# Interface swaps in a minibinder against an HTH hxlR-type protein

The target was an HTH hxlR-type domain-containing protein from Hyphomicrobiales.

Target sequence: MDQQLTPIQACSSREILEEISGKWSVMALTVLAYGPCRFNALKRSLEGISQKALTDTLRRLERNGLVERHVLATSPVGVEYELTELGLSAKSLYCALHQWTAENRTTIHEARERFDGRST

Starting binder: PNPETSQAIKERLKELAKQGYSFDEARAVARQILLDLGKVDPEYRFTEDELQDLIDNYMYEVADYFQ

A model of the two together, with the target as the first chain:
């Protein structure tokens, strides 16, 4: 952790981070870390996400090689989303990030309230 | 579900996008098309979960046509 990226690697890392760290991306990856998931099951796990937002999130994750979409040979046709080996390789990172935010939500909201209180 | 019918539904959704329908509006049209098919074709009589999965699959495949 202590070694800094070169300037070129840092720029490339920023672009990738922007693609995979969107509002719902870390949460979707965290759910998928526990196994393949149908669209509606994933939507239920991600409280408040719209169908469009989930579609956009999953397509972005697929485009970046973190998620694979499987069209199942069932009747009717089923679809599951699953982490690729690349997506799984970062499991500890995005699961830890999700857990940290959940554990620290109250502390963070209190800090925001103190900050916002300065403006009023 | 018949592959030719599935392709026709996706082409209809792409056409709706070109006409300015939103993602959510097109999704509602896809739902109605499938419900209407279920009235006349036993292969299209789905549970609610199956219906939602199929609709969301179609929308996933045509999502680039919507803003």

All structures and binding effects below were computed rather than measured, so experiments might show otherwise.

## Variant 1: Q to S at position 52, D to E at position 53

In binder helix 3, Q52 grazed target N40, while D53 hydrogen-bonded to N40 and formed a salt bridge with target R38. The predicted consequence of these swaps was improved binding, and the variant became the baseline.

S52 now hydrogen-bonded to N40, and E53 kept the bridge while lying against R38 and N40. The small hydroxyl and longer acid may have shared this polar patch better.

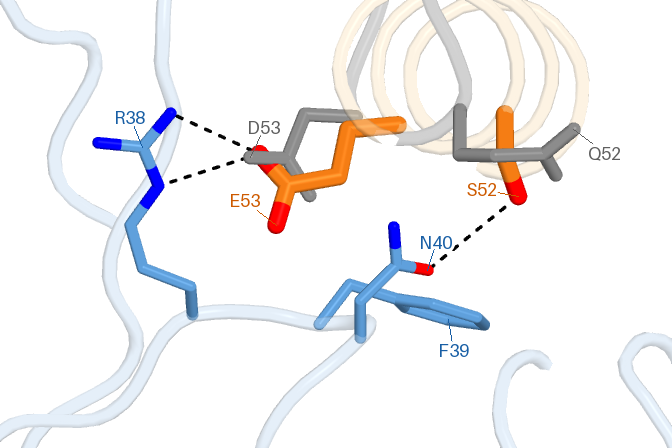
Q to S at position 52 and D to E at position 53 (old side chains gray, new orange), beside target R38, F39 and N40 (blue). In every panel, a dashed line is a polar contact in that particular model; the text goes by what most predictions agree on, which may be fewer bonds.

## Variant 2: E to D at position 53, D to E at position 64

Binder E53 touched target R38 and N40, and binder D64 paired with target R59. Given these swaps, the binder was expected to bind worse, and neither was kept.

Both salt bridges survived, but D53 no longer rested against R38 and N40. That lost packing may explain the decline, though neither swap was tested alone.

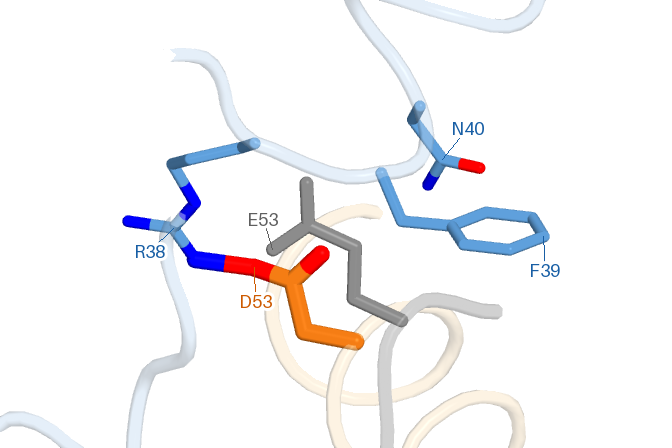
E to D at position 53, with target R38, F39 and N40.

## Variant 3: Y to A at position 60, D to H at position 64

Binder Y60, in helix 3, nestled among target T55, L58, R59, R69 and Y81 and hydrogen-bonded to target E62. Binder D64 bridged to R59. With both swaps, predicted affinity fell sharply, and the baseline stood.

The binder could not be placed reliably. Removing a large ring and a charge pair together probably left too little to hold it.

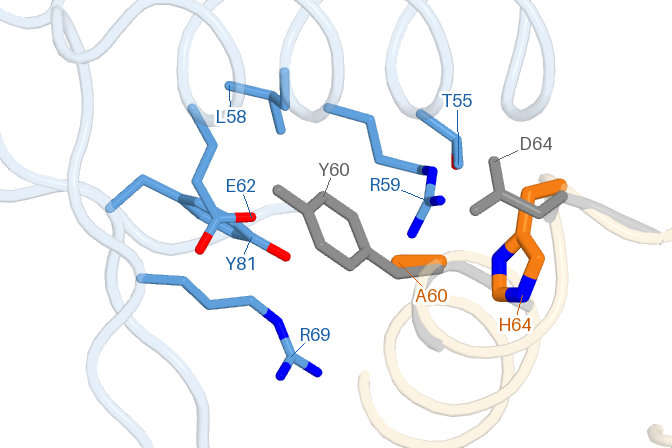
Y to A at position 60 and D to H at position 64, overlaid on the earlier pose with target T55, L58, R59, E62, R69 and Y81.

## Variant 4: F to M at position 46, Y to E at position 60

Binder loop residue F46 leaned on target P76, and binder Y60 filled the pocket around target L58 and Y81. Modeling suggested that the swaps greatly loosened binding, so they were dropped.

No dependable arrangement emerged. Glutamate lacks the ring's broad surface and may have been repelled by target E62. The methionine's share remained unknown.

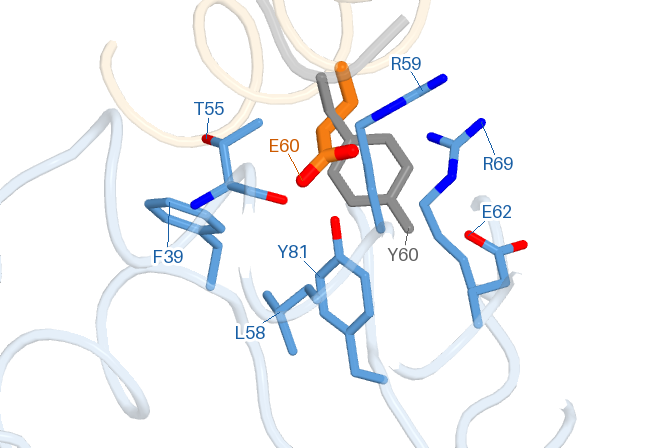
Y to E at position 60, among target F39, T55, L58, R59, E62, R69 and Y81.

## Variant 5: Y to N at position 60

This swap changed only the binder tyrosine that contacted target E62 and the surrounding pocket. Against the baseline, it lowered computed affinity steeply and was discarded.

The binder's placement again became uncertain, this time from losing Y60 alone. Asparagine can hydrogen-bond, but was probably too short to fill the pocket or reach E62.

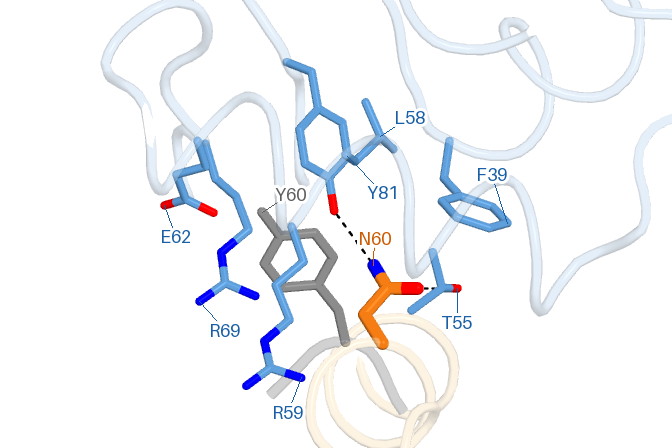
Y to N at position 60, among target F39, T55, L58, R59, E62, R69 and Y81.

## Variant 6: F to D at position 23, R to L at position 27

In binder helix 2, F23 lay across target Q51, K52 and T55, and R27 touched Q51. The predicted result was much worse binding, and the baseline stayed.

No trustworthy complex formed in the model. A small charged aspartate was plausibly a poor substitute for a ring covering the target helix, though leucine may also have contributed.

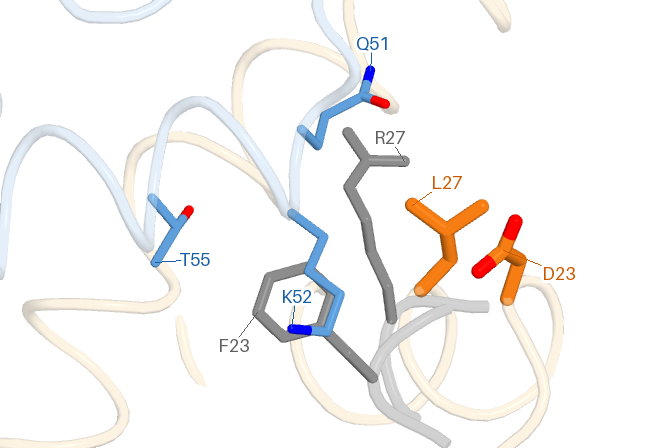
F to D at position 23 and R to L at position 27, overlaid on the earlier pose with target Q51, K52 and T55.

## Variant 7: D to A at position 56, D to E at position 64

Binder D56 sat against target F39 and Q51, and binder D64 paired with target R59. Given these swaps, the binder was expected to bind far better, and it became the baseline.

A56 touched F39, and E64 kept the R59 bridge. Binder D49 gained a hydrogen bond to target N40 and a salt bridge with target R44. Binder E53 bonded to the N40 backbone, while binder N57 lost its hydrogen bond to target R69.

Placing a charge against an aromatic ring costs it favorable contact with water, so alanine may have let the helix settle better. E64 had also appeared in the less favored variant 2, which pointed toward A56 without isolating it.

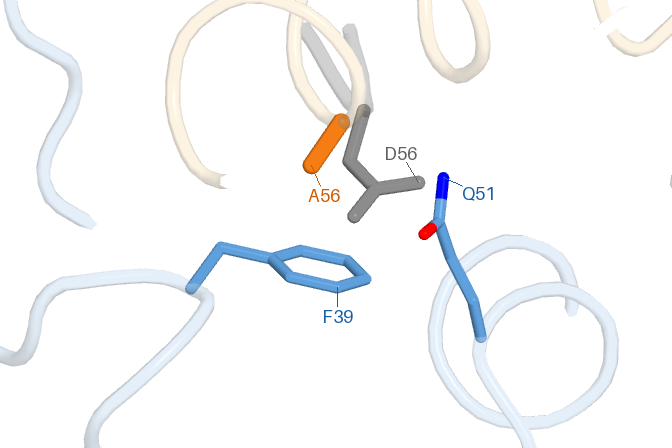
D to A at position 56, with target F39 and Q51.

## Variant 8: E to Y at position 61

Binder E61, in helix 3, lay against target R69 in a salt bridge. With tyrosine there, predicted affinity decreased greatly, so E61 stayed.

Y61 still touched R69 and hydrogen-bonded to it, and binder N57 regained its bond to R69. These neutral contacts apparently could not replace the charge pair.

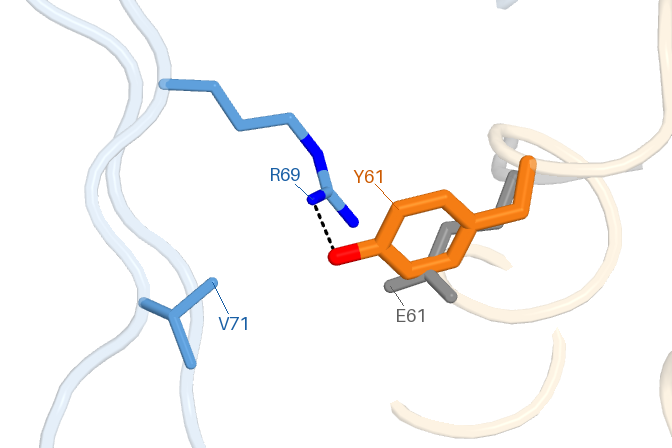
E to Y at position 61, with target R69 and V71.

## Variant 9: R to N at position 27

Binder R27 rested on target Q51. The modeled complex suggested that asparagine tightened binding, and this variant became the baseline.

N27 hydrogen-bonded to Q51. Pairing two amides probably suited the site better than contact through a long, flexible arginine.

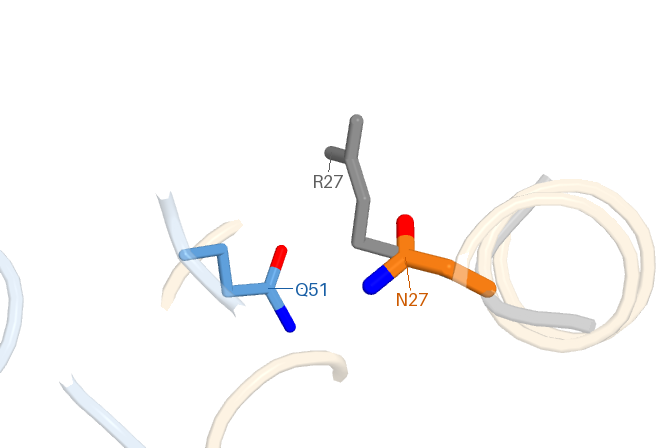
R to N at position 27, with target Q51.

## Variant 10: N to W at position 57, Y to K at position 60

Binder N57 touched V79 on a target strand, and binder Y60 occupied its pocket, now also bonding to the target L58 backbone. Relative to the baseline, the swaps lowered predicted affinity severely and were dropped.

The binding position was unresolved. Lysine could in principle pair with target E62, but probably could not fill the ring's space. Bulky tryptophan may have added crowding.

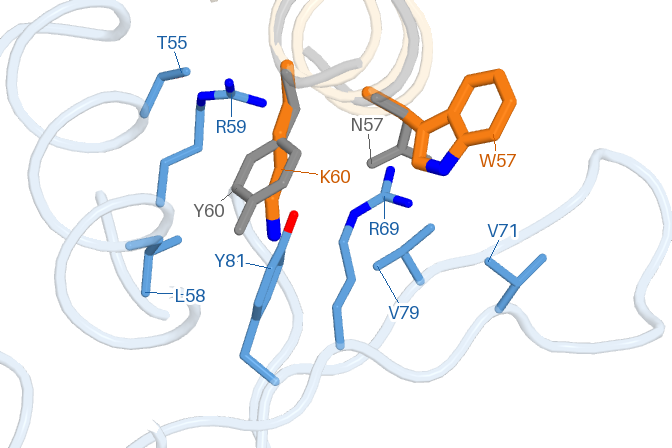
N to W at position 57 and Y to K at position 60, overlaid on the earlier pose with target T55, L58, R59, R69, V71, V79 and Y81.

## Variant 11: D to T at position 49, N to E at position 57

Binder D49 engaged target N40 and R44, and binder N57 contacted target V79. The computed consequence was far weaker binding, leaving the baseline unchanged.

T49 only brushed N40, while E57 kept the V79 contact and bridged to target R69. Losing the D49 network may have outweighed the new bridge, or E57 may have competed with binder E61 for R69.

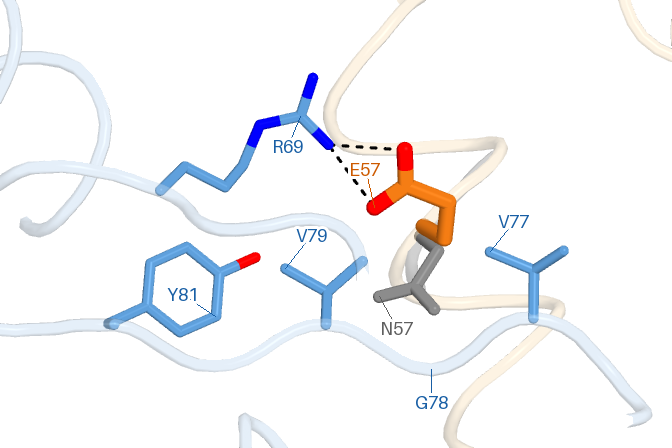
N to E at position 57, with target R69, V77, G78, V79 and Y81.

## Variant 12: N to Y at position 57

Binder N57 lay against target V79. Given tyrosine instead, the binder was expected to bind about as well, and N57 was retained.

Y57 spread over target R69, V71, V77 and V79, and binder E53 bonded to the target F39 backbone. However, binder Y60 lost hydrogen bonds to target L58 and R59, and binder E61 lost its packing against R69. Gains and losses seemed to cancel.

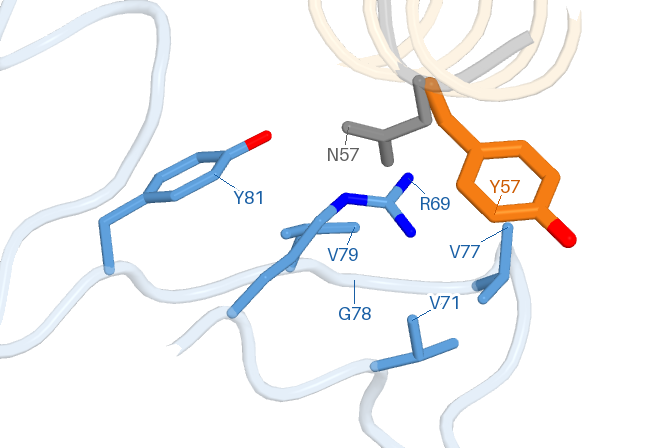
N to Y at position 57, with target R69, V71, V77, G78, V79 and Y81.

## Variant 13: Y to F at position 60, E to V at position 61

Binder Y60 hydrogen-bonded to target E62 from within the pocket, and binder E61 paired with target R69. With these swaps, predicted affinity dropped steeply, and neither was kept.

The binder shifted, and neither new residue held a stable target contact. Binder E50 left target P76, and binder E53 lost its bond to the target N40 backbone. Since replacing E61 had been costly alone, the missing hydroxyl's role remained uncertain.

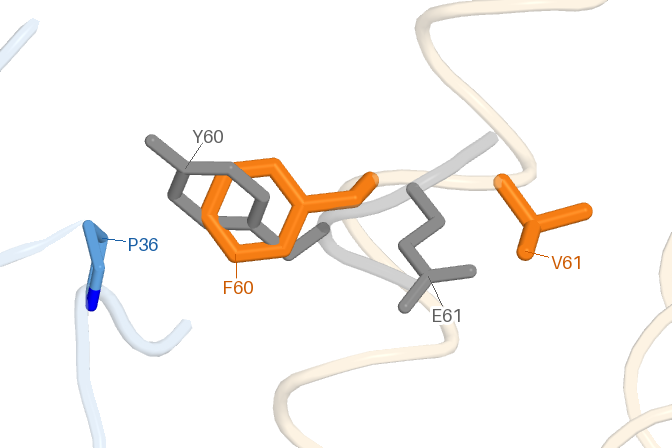
Y to F at position 60 and E to V at position 61, with the old binder overlaid on the new pose and target P36 shown.

## Variant 14: E to D at position 50, L to V at position 54

In binder helix 3, E50 touched target loop residue P76, and L54 skimmed target V77. The model suggested essentially unchanged binding, so the baseline stood.

D50 had no lasting target contact, but V54 reached P76, and binder E53 bonded to the target F39 backbone. One contact with the proline may simply have replaced another.

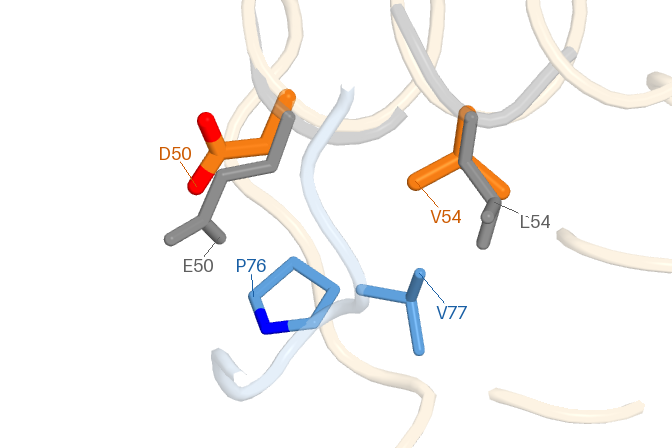
E to D at position 50 and L to V at position 54, with target P76 and V77.

## Variant 15: S to T at position 52, Y to E at position 60

Binder S52 hydrogen-bonded to target N40, and binder Y60 sat between target L58, R69 and their neighbors. Against the baseline, the swaps greatly lowered computed affinity and were discarded.

No reliable placement was found. Threonine preserved a hydroxyl, so losing the tyrosine was the likelier cause, consistent with variant 5.

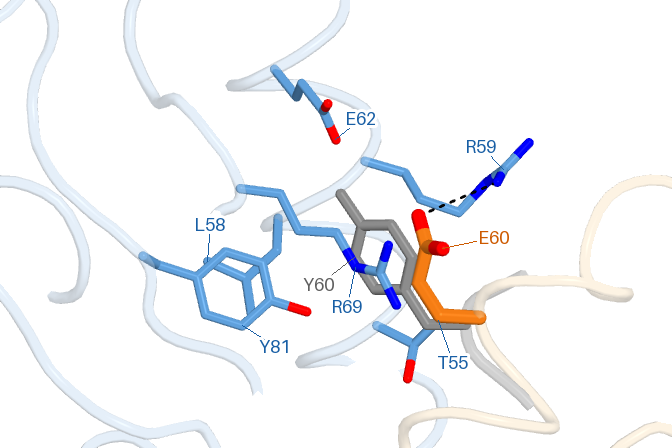
Y to E at position 60, among target T55, L58, R59, E62, R69 and Y81.

## Variant 16: A to I at position 56, Y to R at position 60

Binder A56 touched target F39 and Q51, and binder Y60 lay in the pocket flanked by target R59 and R69. The predicted effect was much poorer binding, and the baseline remained.

The complex was again poorly defined. The incoming arginine may have been repelled by the target's arginines, and branched isoleucine may have crowded F39.

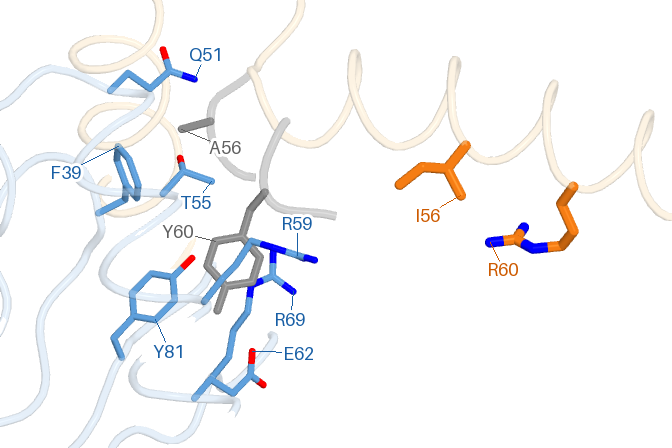
A to I at position 56 and Y to R at position 60, overlaid on the earlier pose with target F39, Q51, T55, R59, E62, R69 and Y81.

## Variant 17: D to E at position 49, I to V at position 55

Binder D49 bonded to target N40 and R44, while binder I55 scarcely reached target Q51. Given these swaps, the binder was expected to bind about the same, and they were not carried forward.

E49 kept the R44 bridge and traded the N40 hydrogen bonds for packing. V55 stayed peripheral, and binder L54 gained contact with target P76. Charge at position 49 seemed to matter more than length.

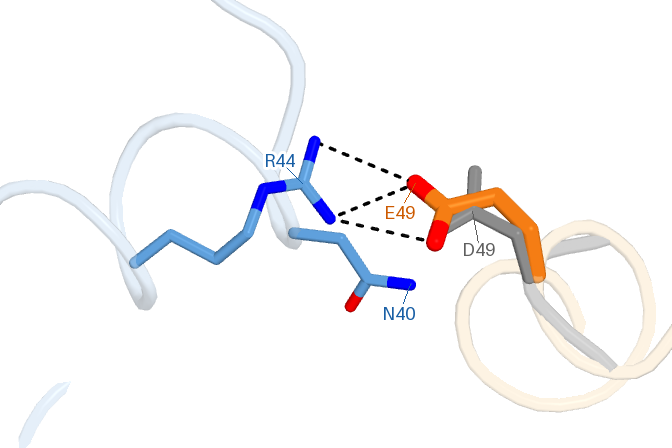
D to E at position 49, with target N40 and R44.

## The best design and what the target favored

Variant 9 was the best overall, with predicted binding far better than the start. It carried R to N at position 27, Q to S at position 52, D to E at position 53, D to A at position 56 and D to E at position 64.

Final binder: PNPETSQAIKERLKELAKQGYSFDEANAVARQILLDLGKVDPEYRFTEDELSELIANYMYEVAEYFQ

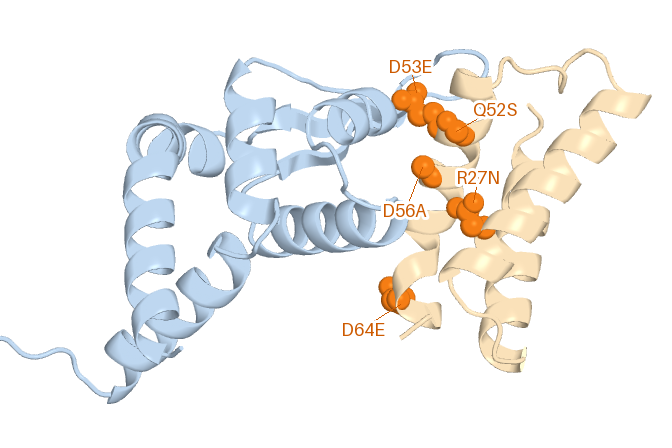
The whole final complex, with the target pale blue, the binder pale orange and side chains that differ from the start as orange spheres.

Above all, the predictions favored tyrosine at binder position 60, filling the pocket of target T55, L58, R59, R69 and Y81 and bonding to target E62. Along the same helix, they favored acids facing target arginines: position 49 with R44, 53 with R38, 61 with R69 and 64 with R59. Of these acids, only E61 was tested alone.

The favored binder also had a small nonpolar A56 against target F39, short polar S52 and N27 bonding to target N40 and Q51, and aromatic F23 on the target helix. Conservative swaps at binder positions 50, 54 and 55 were tolerated, as was tyrosine at 57. The predictions argued against replacing Y60 or removing the charge at 61 and, less directly, against losing the acid at 49 or placing one at 23 or 56.